Redesigning an antibody Fv against a DUF4242 domain protein

An arginine at the end of a helix, with a phenylalanine beside it, stood out in the site studied here, offering a positive charge next to a greasy surface. The target was a DUF4242 domain-containing protein from an Actinomycetes bacterium, and the binder was an antibody Fv. All structures and binding outcomes below were computed, and none was measured.

Target sequence: MPKFLIDRNFSKITEDELGEFAKNSKRMAIERFHDVVWHHSHVVIDPDGVVHTFCIYSAPDEARLRAHAAAFGGHQIDSIAIIAGDVDPDEIAV

Starting Fv: VH: EVQLVESGGGLVQPGGSLRLSCAASGFTISDDWMHWVRQAPGKGLEWVASIFVSNDDTYYADSVKGRFTISADTSKNTAYLQMNSLRAEDTAVYYCARGQGASEMDYWGQGTLVTVSS VL: DIQMTQSPSSLSASVGDRVTITCRASQSIINALAWYQQKPGKAPKLLIYSTGFLHSGVPSRFSGSRSGTDFTLTISSLQPEDFATYYCQQTYSDTGTFGQGTKVEIK

This is the structural model for those sequences.
């Protein structure tokens, strides 16, 4: 299954409110979207206080990720990109 | 093009039954929420029922519980509202809507009028 | 159930005016609120979802915000095509409920 990087824009929400959306995201993947696998997310807060998450997911395609996003709600997807690979500094010789 | 077309509305006596249909085209309902929202003449919008089609999770307004049943047939790409024990206060235009999640109704049909007259 | 109290029930304004409509939730719904526009004889149209995200094709003069459980729809410069009835809807629970509506009339 391909891996994707998702930029989710939650607007100005609190840490506790983001925690509730995180629970909903996980519940939706477990209960309804069995082919959508959540690996990790980075929480980023911009200077205006807008909360973004940069999420790493596996899914069959982008459409399944958008359906999962709509099911747990509370955000806009600003971008989705296929992850083509990883570059690990420990594997780079100098 | 996404389209929703309601049918099955009409005049019915109190205590009677009607079945509304919502035929979808331009998308497949199997991964979506489908909703029924009604509007009595000169009044606001009232949510009636919702279904998450993939697992048949259904939800109803208290005003219709036990009398109305929402369902879907993915082979016909159609949602239904079975309305039993109809009352005068059920008189309304009934809209079908698609949800991109539990709640955001981004496409709506034209509505079908149900009149329950005593 | 979560009750949505919308105000005012109606208002009159001139083209170019800034218009605000409010909606109060009876309990926390986080940011899970949508706004709809309905013109006479037509189905509603989604304007805004999740408090402040514009639906595709909606003009940028529409905006949404919240403070706690109080939500606001703003039209920054009212246009003749904006006379309509506006509804909020809480989208937090599976039983999403609507506010009573606000009719916006052009003077």
């Amino acid at each position: 299954m391909p891996k994707f990087l998702i930029d989710r824009n939650f607007s100005k929400i609190t840490e506790d409110e983001l925690g509730e959306f995180a629970k909903n995201s996980k519940r939706m993947a477990i209960e309804r979207f069995h082919d959508v696998v959540w690996h990790h997310s980075h929480v980023v807060i911009d200077p205006d206080g807008v909360v973004h998450t940069f999420c790493i997911y596996s899914a069959p395609d982008e459409a399944r990720l958008r359906a999962h996003a709509a099911a747990f709600g509370g955000h806009q997807i600003d971008s989705i990109a296929i992850i083509a690979g990883d570059v690990d500094p420990d594997e780079i010789a100098v | 093009e996404v389209q929703l077309v309601e049918s099955g509305g009409g005049l019915v006596q109190p205590g009677g039954s009607l079945r509304l249909s919502c035929a979808a085209s331009g998308f497949t309902i199997s991964d979506d929420w489908m909703h029924w929202v009604r509007q009595a003449p000169g009044k606001g919008l009232e949510w009636v029922a919702s279904i998450f089609v993939s697992n048949d999770d259904t939800y109803y307004a208290d005003s219709v519980k036990g009398r109305f049943t929402i369902s879907a047939d993915t082979s016909k790409n159609t949602a239904y509202l079975q309305m039993n024990s109809l009352r005068a206060e059920d008189t309304a235009v009934y809209y079908c809507a698609r949800g991109q999640g539990a709640s955001e109704m981004d496409y709506w049909g034209q509505g079908t009028l149900v009149t329950v007259s005593s | 159930d979560i009750q949505m109290t919308q105000s005012p029930s109606s208002l009159s304004a001139s083209v170019g005016d800034r218009v605000t409509i409010t909606c109060r939730a009876s309990q926390s719904i986080i940011n899970a609120l949508a706004w709809y526009q309905q013109k006479p004889g037509k189905a509603p149209k989604l304007l805004i979802y999740s408090t402040g995200f514009l639906h595709s094709g909606v003009p940028s003069r529409f905006s949404g915000s919240r403070s706690g459980t109080d939500f606001t729809l703003t039209i920054s410069s009212l246009q003749p095509e904006d006379f309509a009835t506006y509804y909020c809807q809480q989208t937090y629970s599976d039983t999403g409920t609507f506010g009573q509506g606000t009719k916006v009339e052009i003077k």

Numbering ran sequentially along each chain. Binder residues are marked VH or VL, and residues without a chain label belong to the target.

In the starting model, VH Phe52 lay against that pair, target Arg32 and Phe33. Salt bridges joined VH Asp57 to Arg32, VH Asp31 to Arg64 and VL Arg66 to Glu17. VL Ile30 rested on a target helix, while VL Asn31, Ser50 and Phe53 met the neighbouring strands and loop. Each trial was built on the best design so far, the current lead, and compared with it.

Trial 1 combined VH Trp33→Phe, VL Ile30→Lys and VL Tyr49→His, and was predicted to weaken binding greatly. VL Ile30 had packed against target Glu17, Glu20 and Phe21, whereas the two aromatics had only grazed the target. Lysine might seem suited to those glutamates, but the variant could not be placed reliably, so no new contacts could be read.

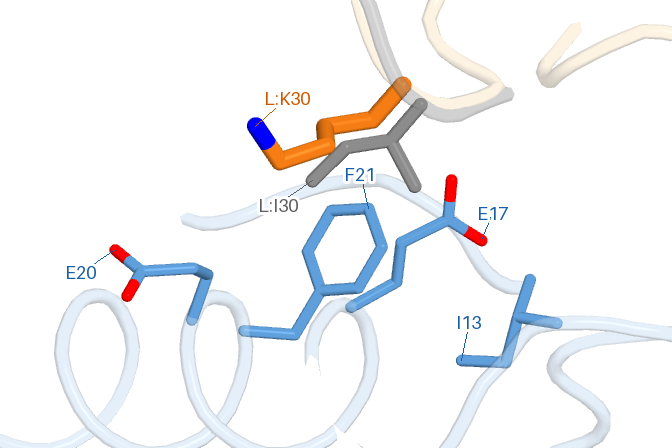
VL Ile30→Lys near target Glu17, Glu20 and Phe21, with the old side chain in gray, the new one in orange and target residues in blue. These views use one predicted model apiece and draw its polar contacts as dashes; the description keeps to bonds found in a majority of the models.

In trial 2, VH Asp31→Pro, VH Ala102→Tyr and VL Ile30→Pro were predicted to weaken binding sharply, and the complex was again too uncertain to interpret. The prolines removed the acid paired with Arg64 and the side chain covering Phe21, and may have strained their loops. Tyrosine added bulk where alanine had brushed Ala70. Any of these could have contributed.

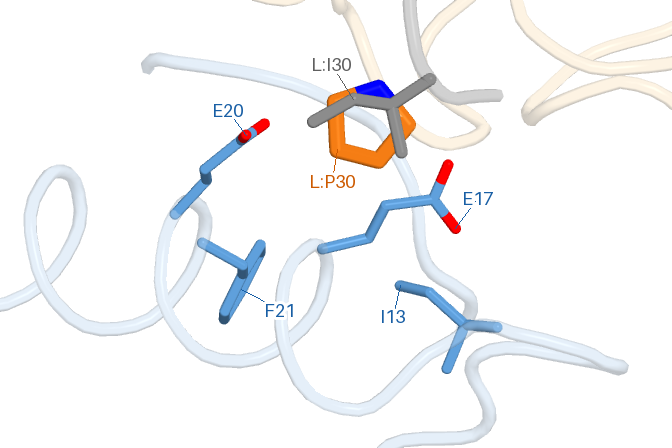
VL Ile30→Pro beside target Ile13, Glu17, Glu20 and Phe21.

Trial 3 made VH Phe52→Ser, VL Tyr49→Ile and VL Phe53→Lys, which left predicted binding about the same. None of the new residues held a contact, and the Fv shifted. VH Asp57 traded Arg32 for Arg64, VH Trp33 settled on Ala71, and the VH Thr58 backbone hydrogen-bonded to Arg32. These gains perhaps offset the lost aromatic packing. The starting design remained the current lead.

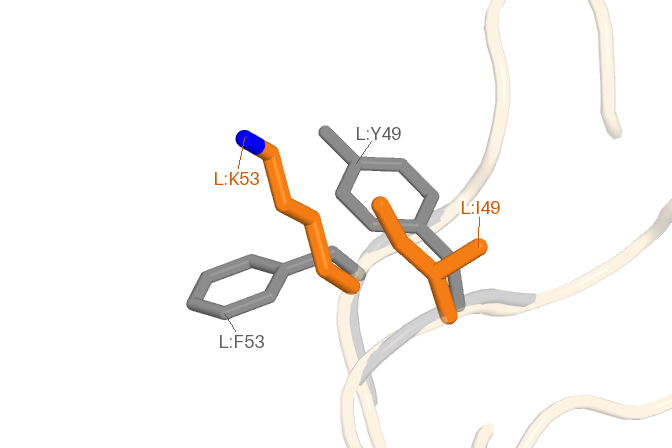
VL Phe53→Lys and VL Tyr49→Ile, with the old binder laid onto the new pose and no target residue close enough to draw.

VL Phe53→Leu, alone in trial 4, was predicted to weaken binding. The ring in CDR-L2 had covered target Asn9, His75 and Gln76, but leucine only skimmed Gln76. The Fv moved, making some new packing but losing the VH Asp57 salt bridge to Arg32. A flat ring probably suited this surface better than a branched chain.

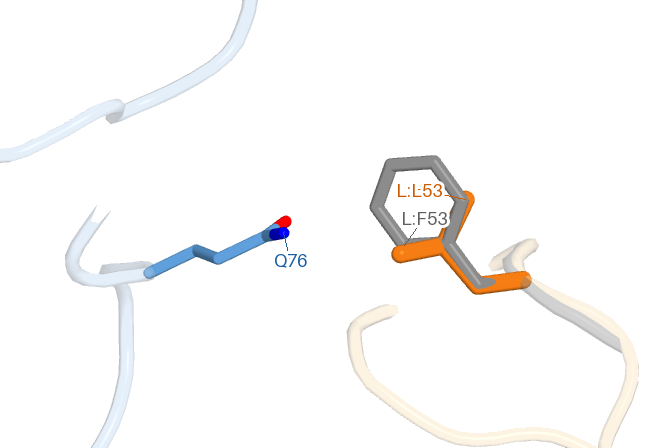
VL Phe53→Leu near target Gln76, with the old binder laid onto the new pose.

Trial 5 tested the framework replacement VL Tyr49→Trp, and the model predicted weaker binding. Tyrosine had lightly touched His75 and Gln76, and tryptophan packed against both. The contacts therefore did not explain the loss, and fuller packing was no guarantee of improvement.

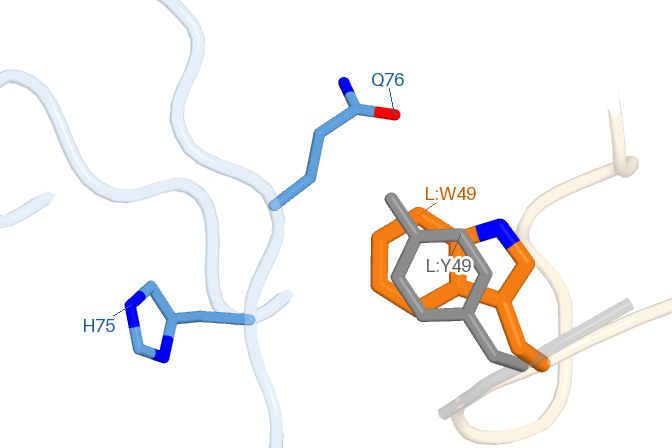
VL Tyr49→Trp beside target His75 and Gln76.

Together, VH Phe52→Val, VH Gly101→Glu and VL Ile30→Arg were predicted to weaken binding severely in trial 6. No dependable arrangement emerged. The trial shrank the residue on Arg32 and Phe33, added a long acid near Ala70 and Ala71, and put a positive charge on the helix. Every heavy loss so far had replaced VL Ile30, though never alone.

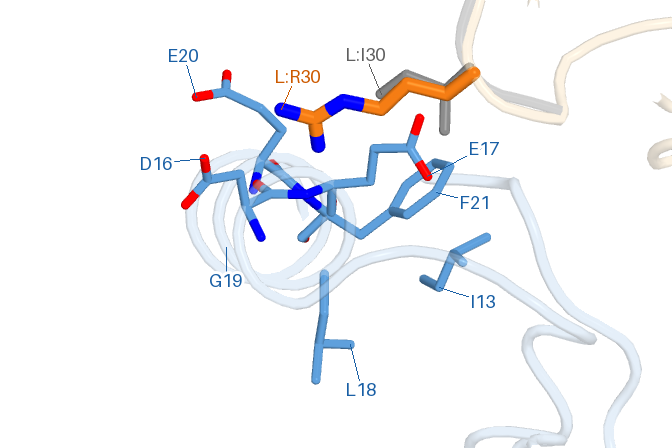
VL Ile30→Arg near target Glu17, Glu20 and Phe21, with the variant laid onto the earlier design's pose.

For trial 7, the replacement VH Asp32→Tyr was predicted to strengthen binding. Neither residue kept a contact with the target from this CDR-H1 position, and the only gain was VL Tyr49 packing on Gln76. The effect may have been indirect, through loop shape or removal of a charge. This design became the current lead.

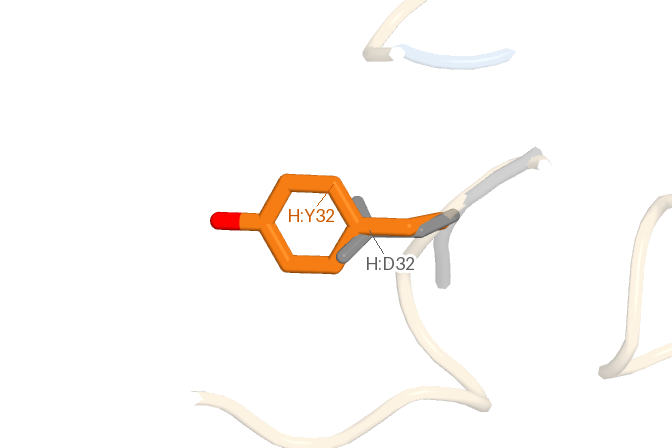
VH Asp32→Tyr, with the old binder laid onto the new pose and no target residue near enough to show.

Trial 8 brought VH Ser54→Ala, VH Asn55→Asp and VH Gly101→Asp, a set predicted to weaken binding. In CDR-H2, the serine had hydrogen-bonded to Arg64 and the asparagine to the Arg32 backbone. Both bonds disappeared, and a new salt bridge from VH Asp55 to Arg64 apparently did not compensate. Aspartate, unlike asparagine, cannot normally donate a side-chain hydrogen bond. VH Asp101 merely grazed Ala70.

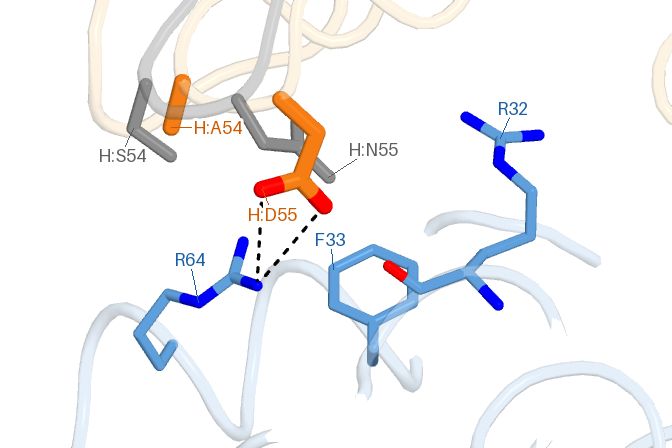
VH Asn55→Asp and VH Ser54→Ala near target Arg32, Phe33 and Arg64.

With VH Trp33→Tyr, VH Phe52→Leu and VL Gly52→Pro, trial 9 was predicted to strengthen binding. VH Tyr33 lightly touched Arg32, Phe33, Ala67 and Ala71, where tryptophan had brushed only Ala67. VH Leu52 kept the packing on Phe33 but gave up Ala67. VL Pro52 packed on Ser11, which glycine had not reached, and VL Asn31 gained a hydrogen bond to that serine. Proline may also have steadied CDR-L2, although the three effects were inseparable. All three entered the current lead.

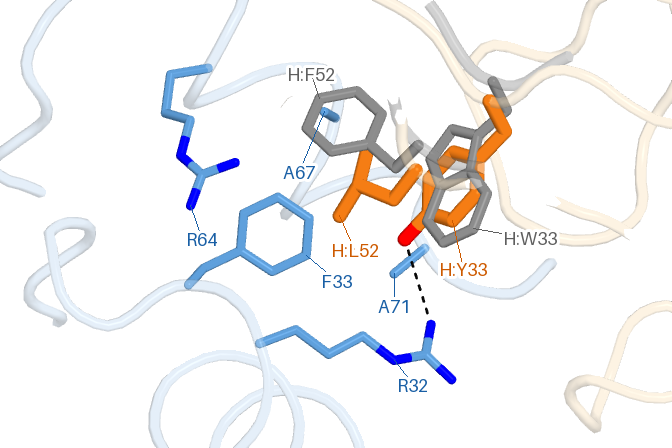
VH Phe52→Leu and VH Trp33→Tyr near target Arg32, Phe33, Ala67 and Ala71.

In trial 10, VH Leu52→Asp, VL Asn31→Ala and VL Ser50→Lys were predicted to weaken binding drastically, leaving no trustworthy model of the complex. VL Asn31 had hydrogen-bonded to Ser11 and the Phe10 backbone, and VL Ser50 to the backbone of Gly74 and His75. Alanine has no side-chain group for such bonds, and lysine was probably too long for so close an approach. Aspartate was also an unlikely partner for the nonpolar Phe33.

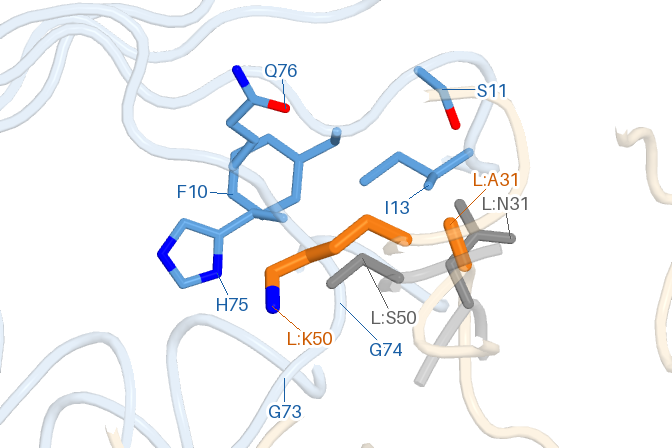
VL Ser50→Lys and VL Asn31→Ala near target Phe10, Ser11, Gly74 and His75.

Trial 11 changed VL Phe53→Leu, VL Tyr92→Phe and VL Asp94→Tyr, and was predicted to weaken binding markedly. VL Leu53 again failed to hold the ring's contacts. In CDR-L3, VL Phe92 still engaged Asn24 and added contacts with Gly73, while VL Tyr94 exchanged a salt bridge to Arg32 for packing on Met28. The Fv shifted, and VH lost contacts with Phe33, Ala63 and Arg64. The new packing seemed a poor trade.

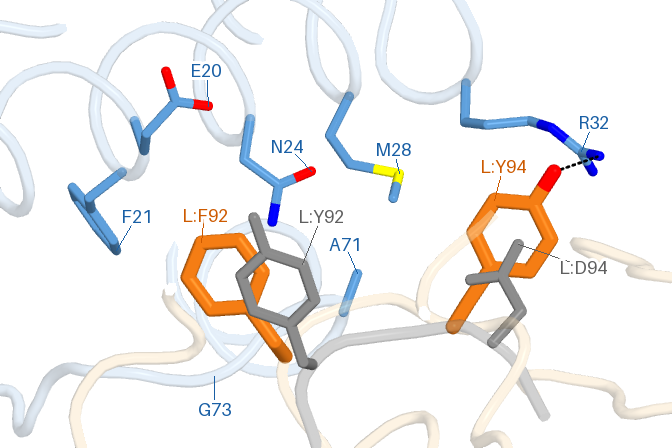
VL Tyr92→Phe and VL Asp94→Tyr near target Asn24, Met28, Arg32 and Gly73.

The replacements of trial 12, VH Asp31→Glu, VL Ala32→Met and VL Phe53→Trp, were predicted to weaken binding. Glutamate lost the packing on Ala63, and tryptophan kept Asn9, Ser11 and Gln76 but not His75. Methionine reached Phe21 as well as Gly73. Meanwhile CDR-H2 lost its packing on Phe33 and two hydrogen bonds to Arg64, suggesting that the larger side chains had disturbed the fit elsewhere.

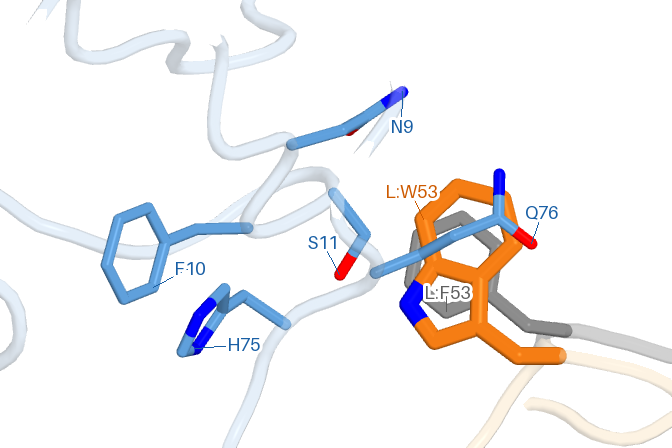
VL Phe53→Trp near target Asn9, Ser11, His75 and Gln76.

Trial 13 joined VH Asn55→Trp, VH Glu104→Ser and VL Ile30→His, with weaker binding predicted. Tryptophan packed on Phe33 and Arg64 in place of asparagine's hydrogen bonds to Arg64 and the Arg32 backbone. Serine lost a faint touch on Gly73. Histidine kept the helix packing and added a hydrogen bond to Glu20, but VL Tyr92 lost its bond to Asn24. As in trial 8, giving up VH Asn55 was a plausible but unproven cause.

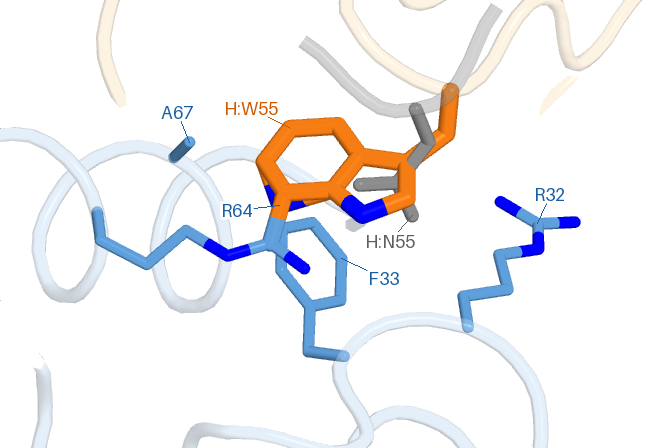
VH Asn55→Trp near target Arg32, Phe33 and Arg64.

In trial 14, VH Ser54→Glu, VH Gly101→Asp and VH Ser103→Gly were predicted to strengthen binding. VH Asp101 in CDR-H3 formed a salt bridge with target Arg66, packed on it and Ile77, and made a backbone hydrogen bond with Ala70. VH Ala102 came to rest on His75, while VH Glu54 lost serine's bond to Arg64. The same aspartate had made little contact in trial 8, so its surroundings seemed to matter. Possibly the flexible VH Gly103 let the loop settle closer. All three replacements joined the current lead.

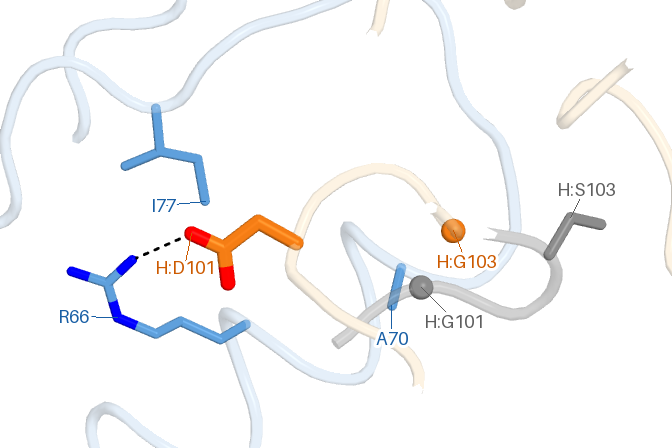
VH Gly101→Asp and VH Ser103→Gly near target Arg66, Ala70 and Ile77, with the old binder laid onto the new pose.

Trial 15 made VH Ala102→Thr, which was predicted to weaken binding. Threonine kept alanine's packing on His75 and added a hydrogen bond to its backbone, so the contacts gave no reason for the decline. A branched side chain may have been awkward so near the target loop.

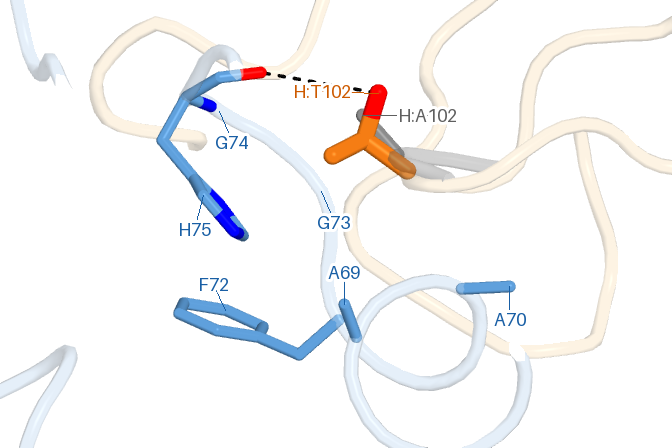
VH Ala102→Thr near target Ala70, Gly74 and His75.

VH Tyr33→Ser, VL Tyr49→Gly and VL Tyr92→Ser, combined in trial 16, were predicted to weaken binding greatly. The tyrosines had hydrogen-bonded to Arg32, Gln76 and Asn24 respectively, and the first two had also supplied packing. None of the small replacements held a contact, and the Fv shifted. Serine kept a hydroxyl but presumably lacked the reach.

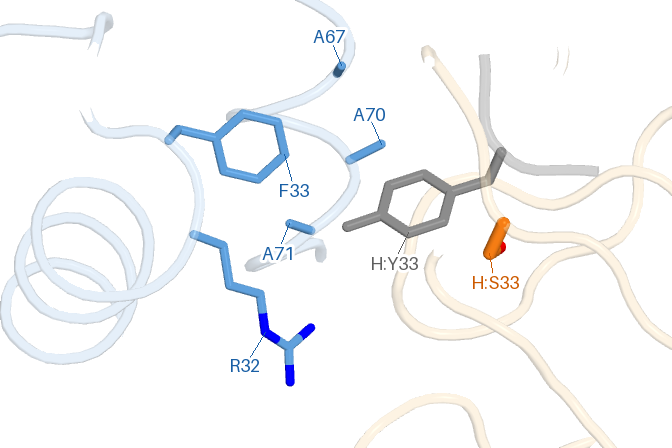
VH Tyr33→Ser near target Arg32, Ala70 and Ala71.

Trial 17 made VH Tyr33→Asp alone, and it was predicted to weaken binding. Tyrosine had hydrogen-bonded to Arg32 while packing on Ala70 and Ala71. Aspartate formed no salt bridge and only skimmed Ala70, and VH Leu52 lost its packing on Arg32. The position appeared to need a ring long enough to span both patches.

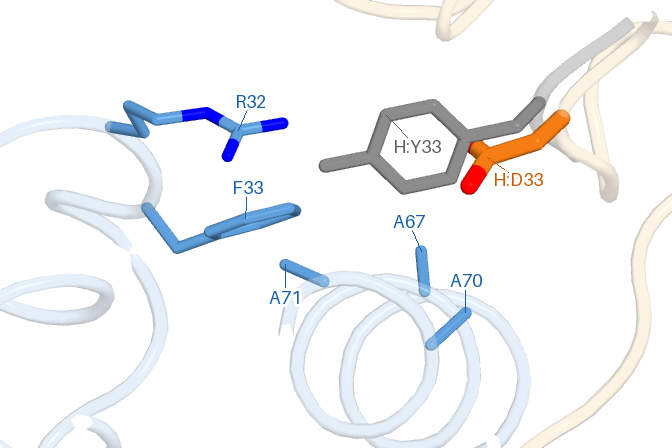
VH Tyr33→Asp near target Arg32, Phe33, Ala70 and Ala71.

The charge reversal VH Glu54→Lys, in trial 18, left predicted binding essentially unchanged. Glutamate had only grazed Arg64, and lysine packed against it. Charge here seemed to matter little, making the glutamate an unlikely source of the gain in trial 14. The current lead kept it.

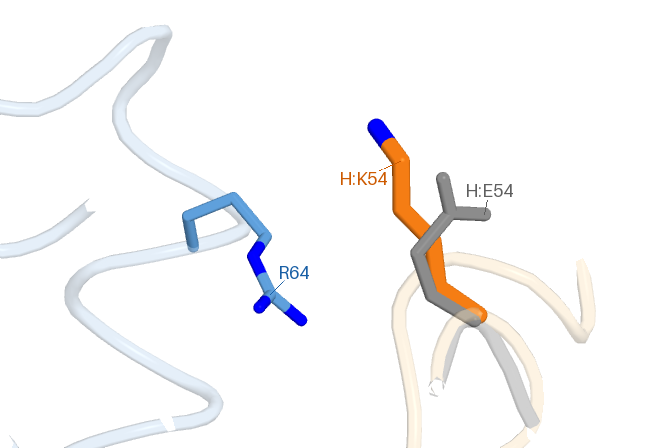
VH Glu54→Lys beside target Arg64.

The best design overall came from trial 14. It carried VH Asp32→Tyr, Trp33→Tyr, Phe52→Leu, Ser54→Glu, Gly101→Asp and Ser103→Gly, together with VL Gly52→Pro. It was predicted to bind far more strongly than the start, with a confidently modelled interface.

Final Fv: VH: EVQLVESGGGLVQPGGSLRLSCAASGFTISDYYMHWVRQAPGKGLEWVASILVENDDTYYADSVKGRFTISADTSKNTAYLQMNSLRAEDTAVYYCARGQDAGEMDYWGQGTLVTVSS VL: DIQMTQSPSSLSASVGDRVTITCRASQSIINALAWYQQKPGKAPKLLIYSTPFLHSGVPSRFSGSRSGTDFTLTISSLQPEDFATYYCQQTYSDTGTFGQGTKVEIK

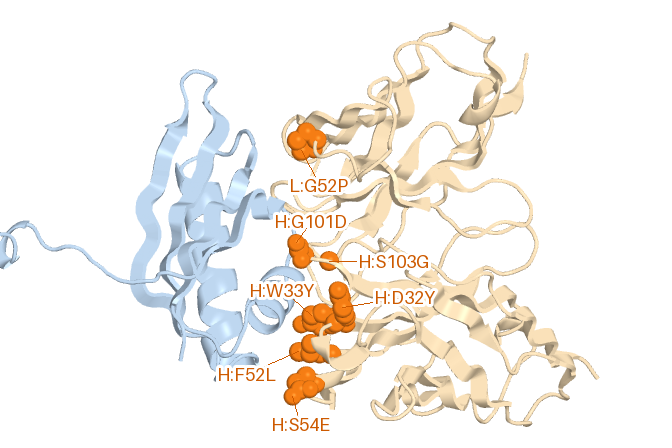
The whole final complex, with the target in pale blue, the binder in pale orange and side chains that differ from the start as orange spheres.

Around target Arg32, the predictions favored an aromatic with a hydroxyl at VH Tyr33, a nonpolar VH Leu52 against Phe33, and an amide at VH Asn55 bridging to Arg64. VH Tyr59 and VL Asp94 completed that cluster. In CDR-H3 they favored an acid, VH Asp101, facing target Arg66, followed by small residues. The best VL placed short polar side chains, VL Asn31 and Ser50, against exposed target backbone, with VL Pro52 and Phe53 over the strands and VL Ile30 on the helix. Tyrosines reached Gln76 and Asn24, and VL Arg66 paired with Glu17.

Single replacements supported tyrosine at VH positions 32 and 33 and VL 49, phenylalanine at VL 53 and alanine at VH 102. The other preferences rested on combined replacements or modelled contacts alone. The predictions argued against extra bulk at VL 49 or VH 102, against shortening the contacting tyrosines and, less certainly, against a positive charge or proline at VL 30. An added contact often failed to improve predicted binding.